Mutating a minibinder against a bacterial DUF6484 domain-containing protein

Target sequence: MKKSVTENNSAHFGQGEAVERIEGVRVGKVAHVDKNGRVFVDYAGNMQGRVAARLTSSLKLQALRRAASDGQDVLLVFENNDPLRPVIIDTLSSLTDEIMQAGDIDLQVDEPEDVTVDGRRITFDAKEQIVLRCGKASITLTRAGKVLIRGAYLLNRSSGVNRIKGGSVQIN

Starting binder, 63 residues: MRIRAKMNREEFVKILILLLRNAERLKRNPNLRRLYDDMQRVYRRSARRGRPRIYEVEFELDD

Computed backbone of the complex, before any changes:
């Protein structure tokens, strides 16, 4: 079952004659590609019917025909914030399938720094394992659910509660 | 062409997360990468200076 996105970003279109500006980035779909190669899109809150979209140089028409048949999402921006002038930036993998599969992404292609999502949380999500290593010290997370902490010296200190829970606890 | 987009925080964070989950595409699509870079710039600024009501991004779109 698809996750319902019920957020109403209503760009109000009065009687359907007035065209409200679209100021945001939108997720939409390719509705179809016609015989002349024009690509028509739709998106939540679209009051204009299916709208012909511009393609960017990074996109091939065949990829968009495939996106239409596969139901892939597309990322849209709007030239001059005009709802009648969408521009397709790229296709996206299905959000439902990606979320359920917990896909592995190499997010540090250009930067050795950490990945930042929203300033409150940094998330690393890897298919097989995550390793933080410095010499003899390491923290390893595995797909099987192991958390391995190794080092020549380990200090676990809390100014409050330090809690250890498990089905069993083994020491030496 | 120059794209300017305005989003509330919910929309902004949702799109940013979508881009992170589609990171493979950032490697091969310069337009997507420029959007991502500006969203990250704006996001980091909001973490430092407080959350605005409207997040505004601006980037070049090559067509």
């Amino acid at each position: 079952m698809k996750k319902s996105v019920t957020e109403n970003n209503s760009a109000h279109f009065g009687q359907g004659e007035a065209v409200e500006r679209i100021e945001g980035v939108r997720v939409g779909k390719v509705a179809h590609v016609d015989k002349n190669g024009r690509v028509f899109v739709d998106y939540a809150g679209n009051m204009q019917g299916r709208v012909a979209a511009r393609l960017t140089s990074s996109l091939k028409l065949q990829a968009l025909r495939r996106a239409a048949s596969d139901g892939q999402d597309v990322l849209l921006v709007f030239e001059n914030n005009d709802p009648l002038r969408p521009v397709i930036i790229d296709t996206l993998s299905s959000l439902t399938d990606e979320i359920m599969q917990a896909g592995d992404i190499d997010l540090q292609v250009d930067e050795p720094e950490d990945v930042t999502v929203d300033g409150r949380r940094i998330t690393f999500d890897a298919k097989e394992q995550i390793v933080l290593r410095c010499g003899k010290a390491s923290i390893t997370l595995t797909r099987a659910g192991k958390v391995l902490i190794r080092g020549a010296y380990l200090l676990n200190r809390s100014s409050g509660v330090n809690r250890i829970k498990g089905g069993s606890v083994q020491i030496n | 062409m120059r794209i300017r987009a305005k989003m509330n925080r919910e929309e902004f964070v949702k799109i940013l997360i979508l881009l992170l989950r589609n990171a493979e595409r950032l490697k091969r699509n310069p337009n997507l990468r420029r959007l991502y870079d500006d969203m990250q710039r704006v996001y980091r600024r909001s973490a430092r200076r407080g959350r605005p009501r409207i997040y505004e991004v601006e980037f070049e779109l090559d067509d």

The site combined a nonpolar strand surface on the target (Val27, Leu75, Val77, Val87, Ile89) with loops at Glu23 to Val25, Arg54 to Ser58 and Thr91 to Ser93. The binder's first strand lay along target Glu23 and Gly24, its Asn22, Arg25, Asn29 and Leu32 faced the stretch from Ile89 to Ser93, and its C-terminus reached Arg54. All structures and outcomes here came from computational modelling, and none was measured. Each step was compared with the baseline, the best design up to that point.

Step 1 introduced E10D and L20F, and the design ranked about the same. Both mutations were in the binder's first helix, where neither Glu10 nor Asp10 kept a steady hold on the target. Leu20 had rested against target Val115 and Val117, whereas Phe20 met Val117 and Ile122. One hydrophobic contact seemed to have been traded for a comparable one, and the starting design remained the baseline.

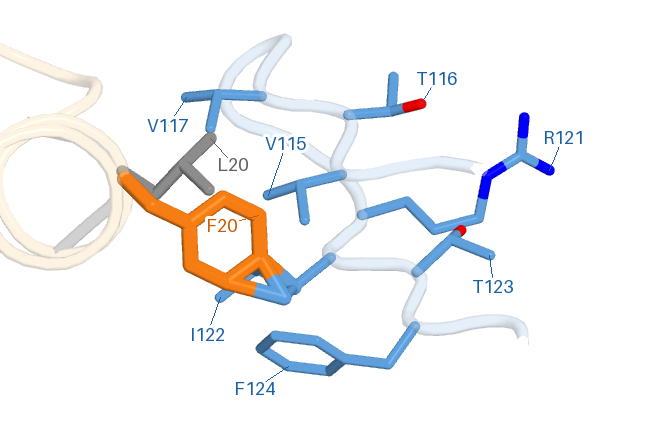
L20F near target Val115, Val117 and Ile122, with the old binder laid onto the new pose, the old side chain gray, the new one orange and target residues blue. Here and below, any dashes link polar atoms that lie close in one sampled model; a bond that most other predictions lack is treated as absent in the text.

Step 2, N29D with L35Q, ranked far worse and gave no reliable model of the complex. Binder Asn29, in a loop, had hydrogen-bonded to target Ser58, Asp90 and the backbone of Ile89. Aspartate has nearly the same shape but lacks the amide donor, and it would put a negative charge beside Asp90. In the third helix, Gln35 made a polar residue of a leucine that had grazed target Leu75 and Ile89. Either could have been responsible, and both were dropped.

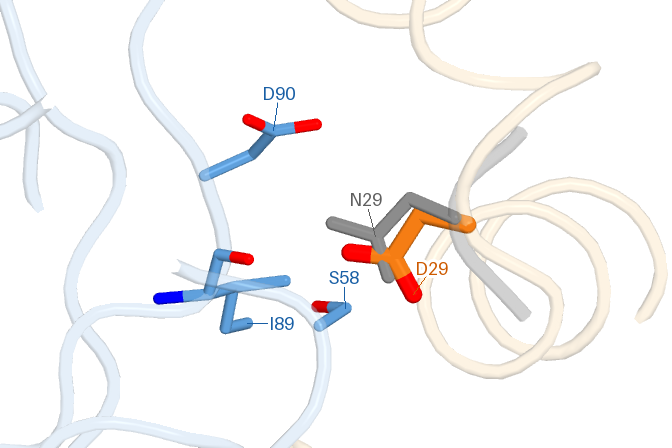
N29D laid onto the earlier pose, beside target Ser58, Ile89 and Asp90.

In step 3, E10N alone left the ranking essentially unchanged. Asn10, like the glutamate before it, found no lasting partner on the target. The pose shifted and the backbone of binder Asp62 gained hydrogen bonding to target Ser57, without evident benefit. The baseline stayed as it was.

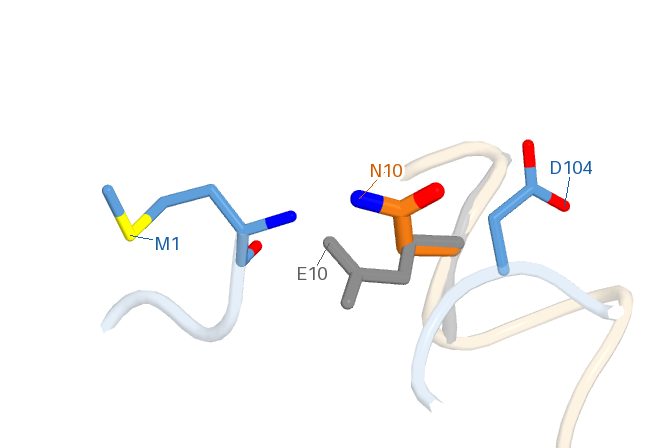
E10N with target Met1 and Asp104, the old binder laid onto the new pose.

K27R, in step 4, ranked better and became the baseline. This second-helix position kept its positive charge, and neither side chain engaged the target consistently. The pose moved and binder Asp62 again bonded to target Ser57, but the same bonding had brought no gain in step 3. The contacts therefore did not explain the improvement.

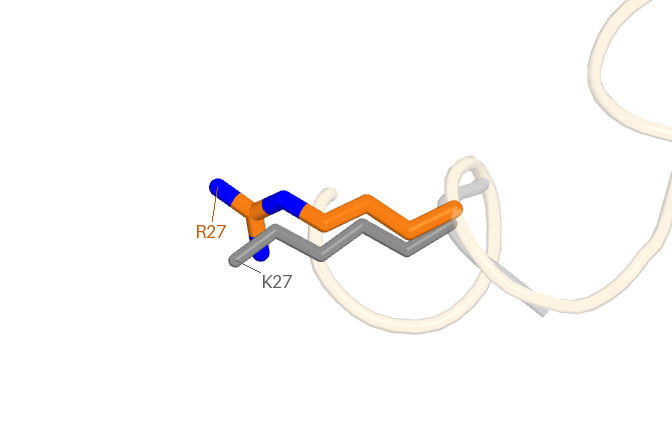
K27R with the old binder laid onto the new pose and no target residue close enough to draw.

Step 5 paired R25G with S46Y and ranked worse. From the second helix, binder Arg25 had hydrogen-bonded to both the side chain and backbone of target Thr91 while lying along Thr91, Leu92 and Ser93. Gly25 merely brushed Asp90. In the shifted pose, binder Asn22 lost its grip on Leu92 and Ser93 and Asp62 lost its backbone pairing with Ser57, although Lys6 gained a salt bridge to target Glu23. Position 46 had no steady contact in either form, so losing the long arginine side chain was the likelier cause. Neither mutation was kept.

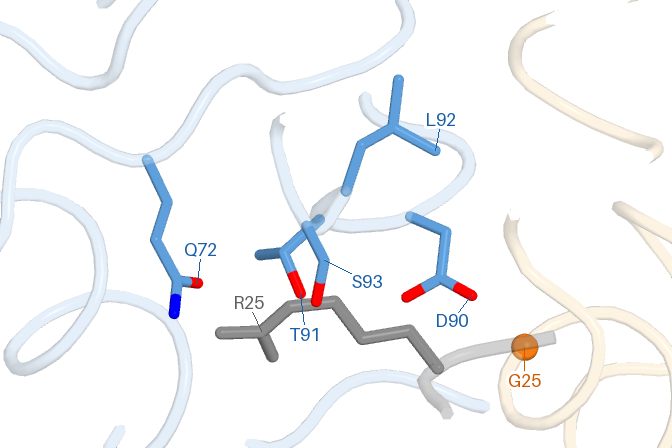
R25G beside target Asp90, Thr91, Leu92 and Ser93.

With N29E and F59E, step 6 ranked far worse, and the binder could not be placed with confidence. Glu29 would bring a longer, acidic side chain into the space where asparagine had bonded to target Ser58 and Asp90. Phe59, on the binder's second strand, had lightly touched target Val77 and Ile89, a nonpolar setting poorly suited to glutamate. The two effects could not be separated, and the baseline held.

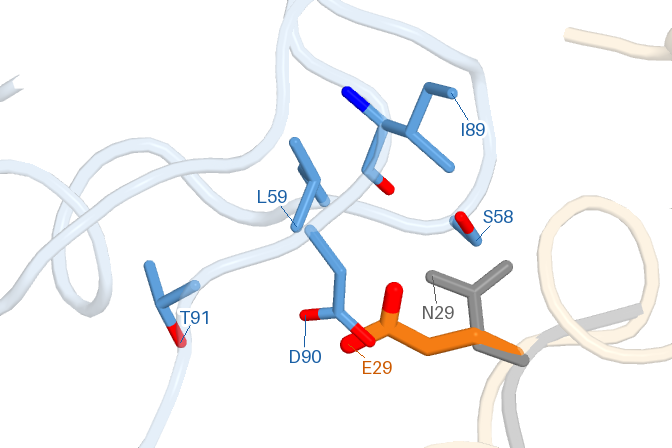
N29E laid onto the earlier pose, near target Ser58, Ile89 and Asp90.

Step 7 tried M7I and Y43F, which together ranked worse and were discarded. On the first strand, Ile7 met target Val25 just as methionine had. In the third helix, Tyr43 had only skimmed target Glu111, while Phe43 settled against Thr116 and Val117. The shifted pose also brought binder Leu18 to target Val27 and binder Leu35 to target Val25, but Lys6 lost its backbone hydrogen bond to target Glu23. That weakened strand pairing may have outweighed the added hydrophobic contact.

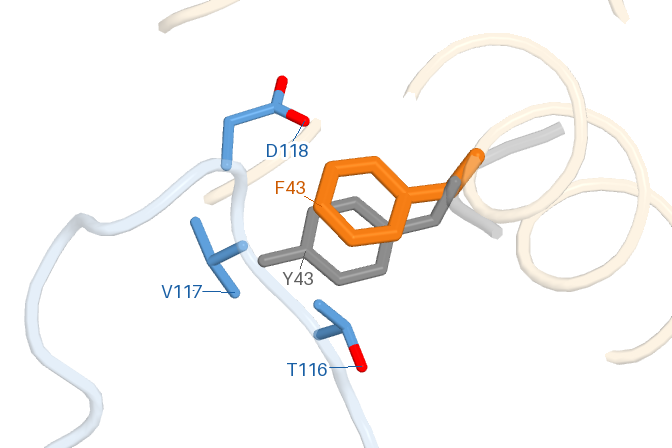
Y43F near target Thr116, Val117 and Asp118, the old binder laid onto the new pose.

A5G and N31F, in step 8, ranked far worse and left the binding mode uncertain. Binder Ala5 had sat against target Gly24, and glycine would remove that small contact and make the first strand more flexible. Asn31, in the third helix, had lain at the edge of target Thr56, Ser57, Ser58 and Ile89, where a phenyl ring might crowd a largely polar loop. Both explanations were plausible, and neither mutation was carried forward.

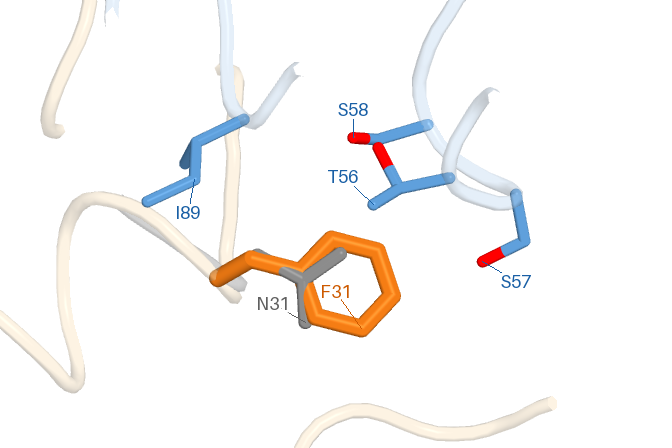
N31F laid onto the earlier pose, next to target Thr56, Ser57, Ser58 and Ile89.

Step 9 combined R9K with N29I and ranked far worse, leaving the baseline in place. Binder Arg9, in the first helix, had only glanced off target Val109 to Glu111, and Lys9 made no steady contact. Ile29 still lay against target Asp90 but could not reproduce the asparagine's hydrogen bonds. As the pose moved, binder Arg25 lost its packing against Thr91 and Leu92, and new nonpolar contacts, including binder Ile15 with target Leu75, did not compensate. The result suggested that filling position 29 was insufficient without its polar chemistry.

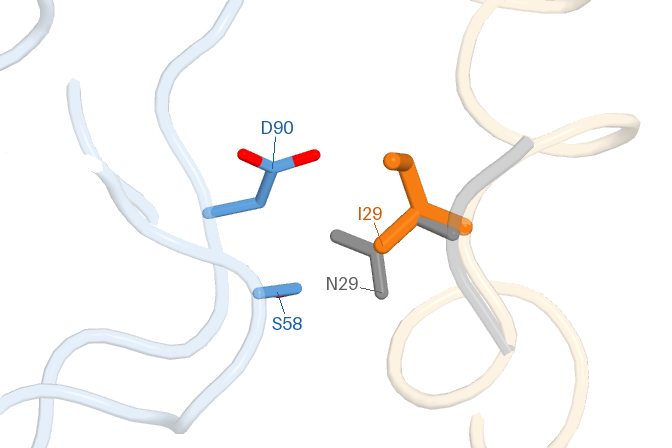
N29I beside target Ser58 and Asp90, the old binder laid onto the new pose.

In step 10, N29D with Y43F ranked far worse, yielded no trustworthy pose and was set aside. On this same baseline, Y43F had been part of a milder decline in step 7, where the complex could still be modelled. That comparison pointed toward Asp29, which would have lost the amide donor and faced the like charge of target Asp90. Position 29 had not been mutated alone, so this remained an inference.

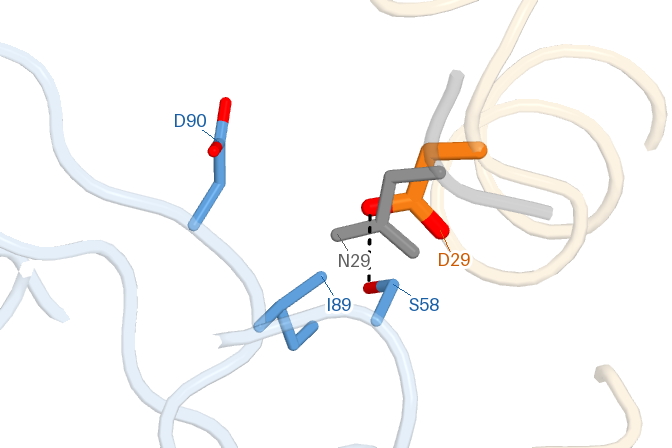
N29D with target Ser58, Ile89 and Asp90.

Step 11 made I3W and A5L in the first strand, and the design ranked better. Binder Ile3 had contacted only target Val77, whereas Trp3 spread across Val77, Phe78, Glu79 and Val87. Leu5 reached Val25 and Val77, replacing the alanine's contact with Gly24. Binder Met1 came away from Glu79, Leu61 from Val87, and Asp62 from its backbone pairing with Ser57. Fuller coverage of the hydrophobic surface around Val77 probably outweighed these losses, though each mutation's share was unknown. Both joined Arg27 in the new baseline.

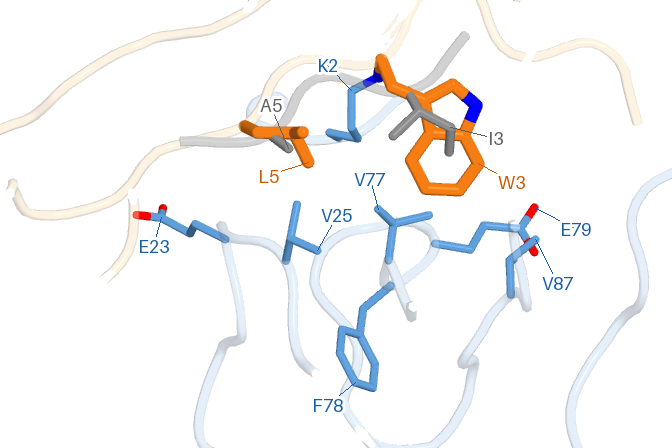
I3W and A5L among target Val25, Val77, Phe78, Glu79 and Val87.

Step 12, L32K with R44A, ranked far worse, with no dependable placement of the binder. Both positions were in the third helix. Leu32 had nestled against target Ile89 and Asp90. Lysine might seem a match for that aspartate, but it would also put a charge against the nonpolar Ile89. Ala44 removed an arginine that had leaned on target Asp110. Either loss could have mattered, and the pair was rejected.

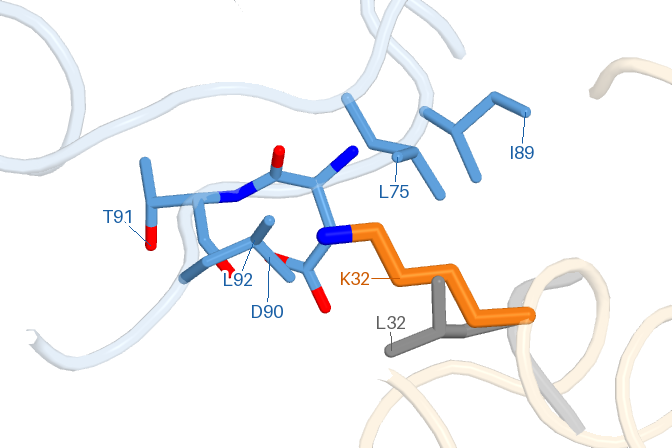
L32K laid onto the earlier pose, near target Leu75, Ile89, Asp90 and Leu92.

L35E and Y36F made up step 13, which ranked far worse and produced no convincing complex. Binder Tyr36 had only grazed target Gln108, and phenylalanine removed just its hydroxyl. Glu35 was the more drastic mutation, placing a charge near target Leu75 and Ile89. As in step 2, a polar replacement for Leu35 accompanied a large decline, hinting that this leucine supported the interface or the binder's own core despite its light contact. The baseline was retained.

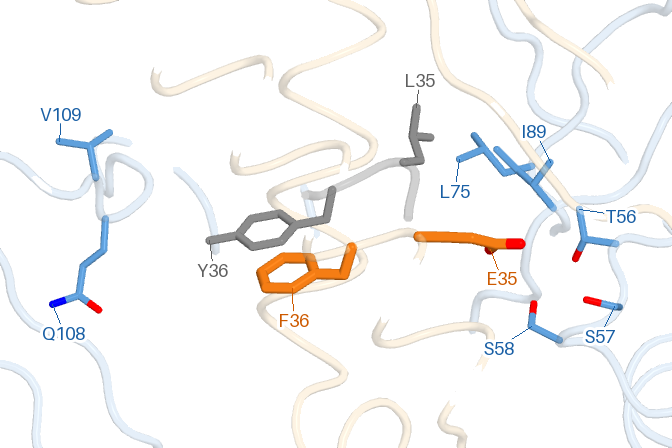
L35E and Y36F with target Leu75, Ile89 and Gln108.

Step 14 introduced I17W and D63T and ranked better, so both entered the baseline. Position 17, in the first helix, had no steady target contact before or after. At the C-terminus, Asp63 had formed a salt bridge with target Arg54 and touched Thr56, while Thr63 hydrogen-bonded to Arg54 and lay against it. The pose shifted, restoring the backbone pairing of binder Asp62 with target Ser57. A neutral polar residue may have seated the tail better, but an indirect effect of Trp17 could not be excluded.

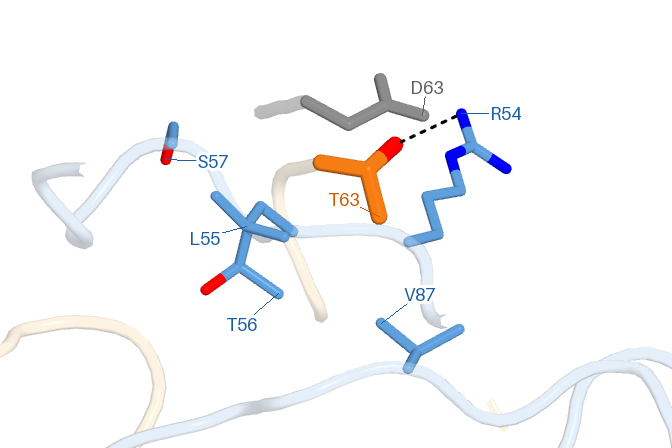
D63T near target Arg54, Thr56 and Ser57.

L32F alone, in step 15, ranked worse and was not adopted. Phe32 kept the leucine's contacts with target Ile89 and Asp90 and extended to Leu75 and Leu92. However, the pose shifted and binder Arg25 no longer rested against Thr91. The ring may have been too bulky here, gaining surface at the expense of its neighbour's fit.

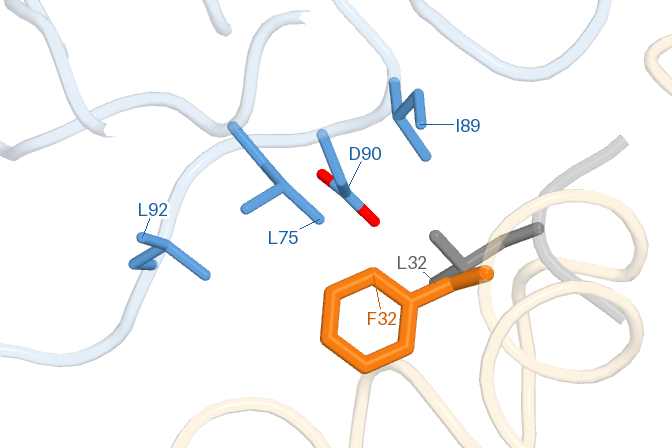
L32F among target Leu75, Ile89, Asp90 and Leu92.

Step 16, E24D with Y43S, ranked about level with the baseline, which was kept. Binder positions 24 and 43 had no persistent target contact in either design. Their tolerance of shorter side chains was consistent with both lying outside the interface in this pose.

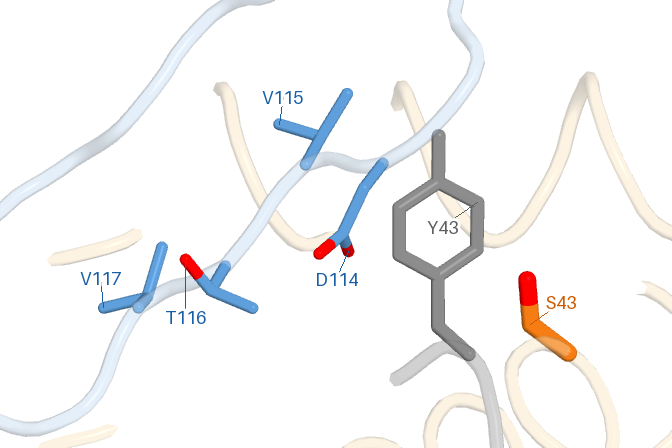
Y43S near target Asp114, Val115, Thr116 and Val117.

The best design was the one from step 14, carrying I3W, A5L, I17W, K27R and D63T. It ranked far better than the start, and its interface was predicted with confidence.

Final binder: MRWRLKMNREEFVKILWLLLRNAERLRRNPNLRRLYDDMQRVYRRSARRGRPRIYEVEFELDT

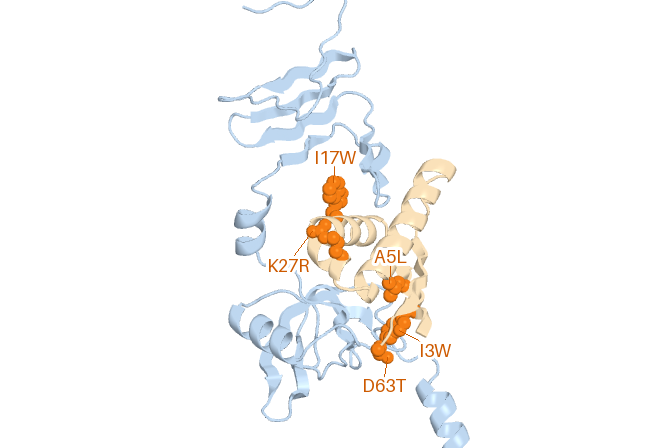
The final complex, with the target pale blue, the binder pale orange and side chains that differ from the start shown as orange spheres.

For this target, the predictions favored a first strand with large hydrophobic side chains, Trp3 and Leu5, over the surface around target Val77, and with the backbone of binder Lys6 paired to target Glu23 and Gly24. At the centre, they favored the amide of binder Asn29 bonded to target Ser58, Ile89 and Asp90, the long, hydrogen-bonding Arg25 and nearby Asn22 along target Thr91 to Ser93, and a medium aliphatic residue, Leu32, against Ile89. A neutral threonine sufficed opposite target Arg54. Arg27 and Trp17 belonged to improved designs without a clear interface role.

The predictions disfavored acidic or nonpolar replacements at binder position 29, glycine at 5 or 25, phenylalanine or lysine at 32, a bulky ring at 31, and polar or charged residues at 35 and 59, although of these only Phe32 was tested alone. Added hydrophobic contact did not help when it came with a disturbed Arg25 or weaker pairing of the first strand.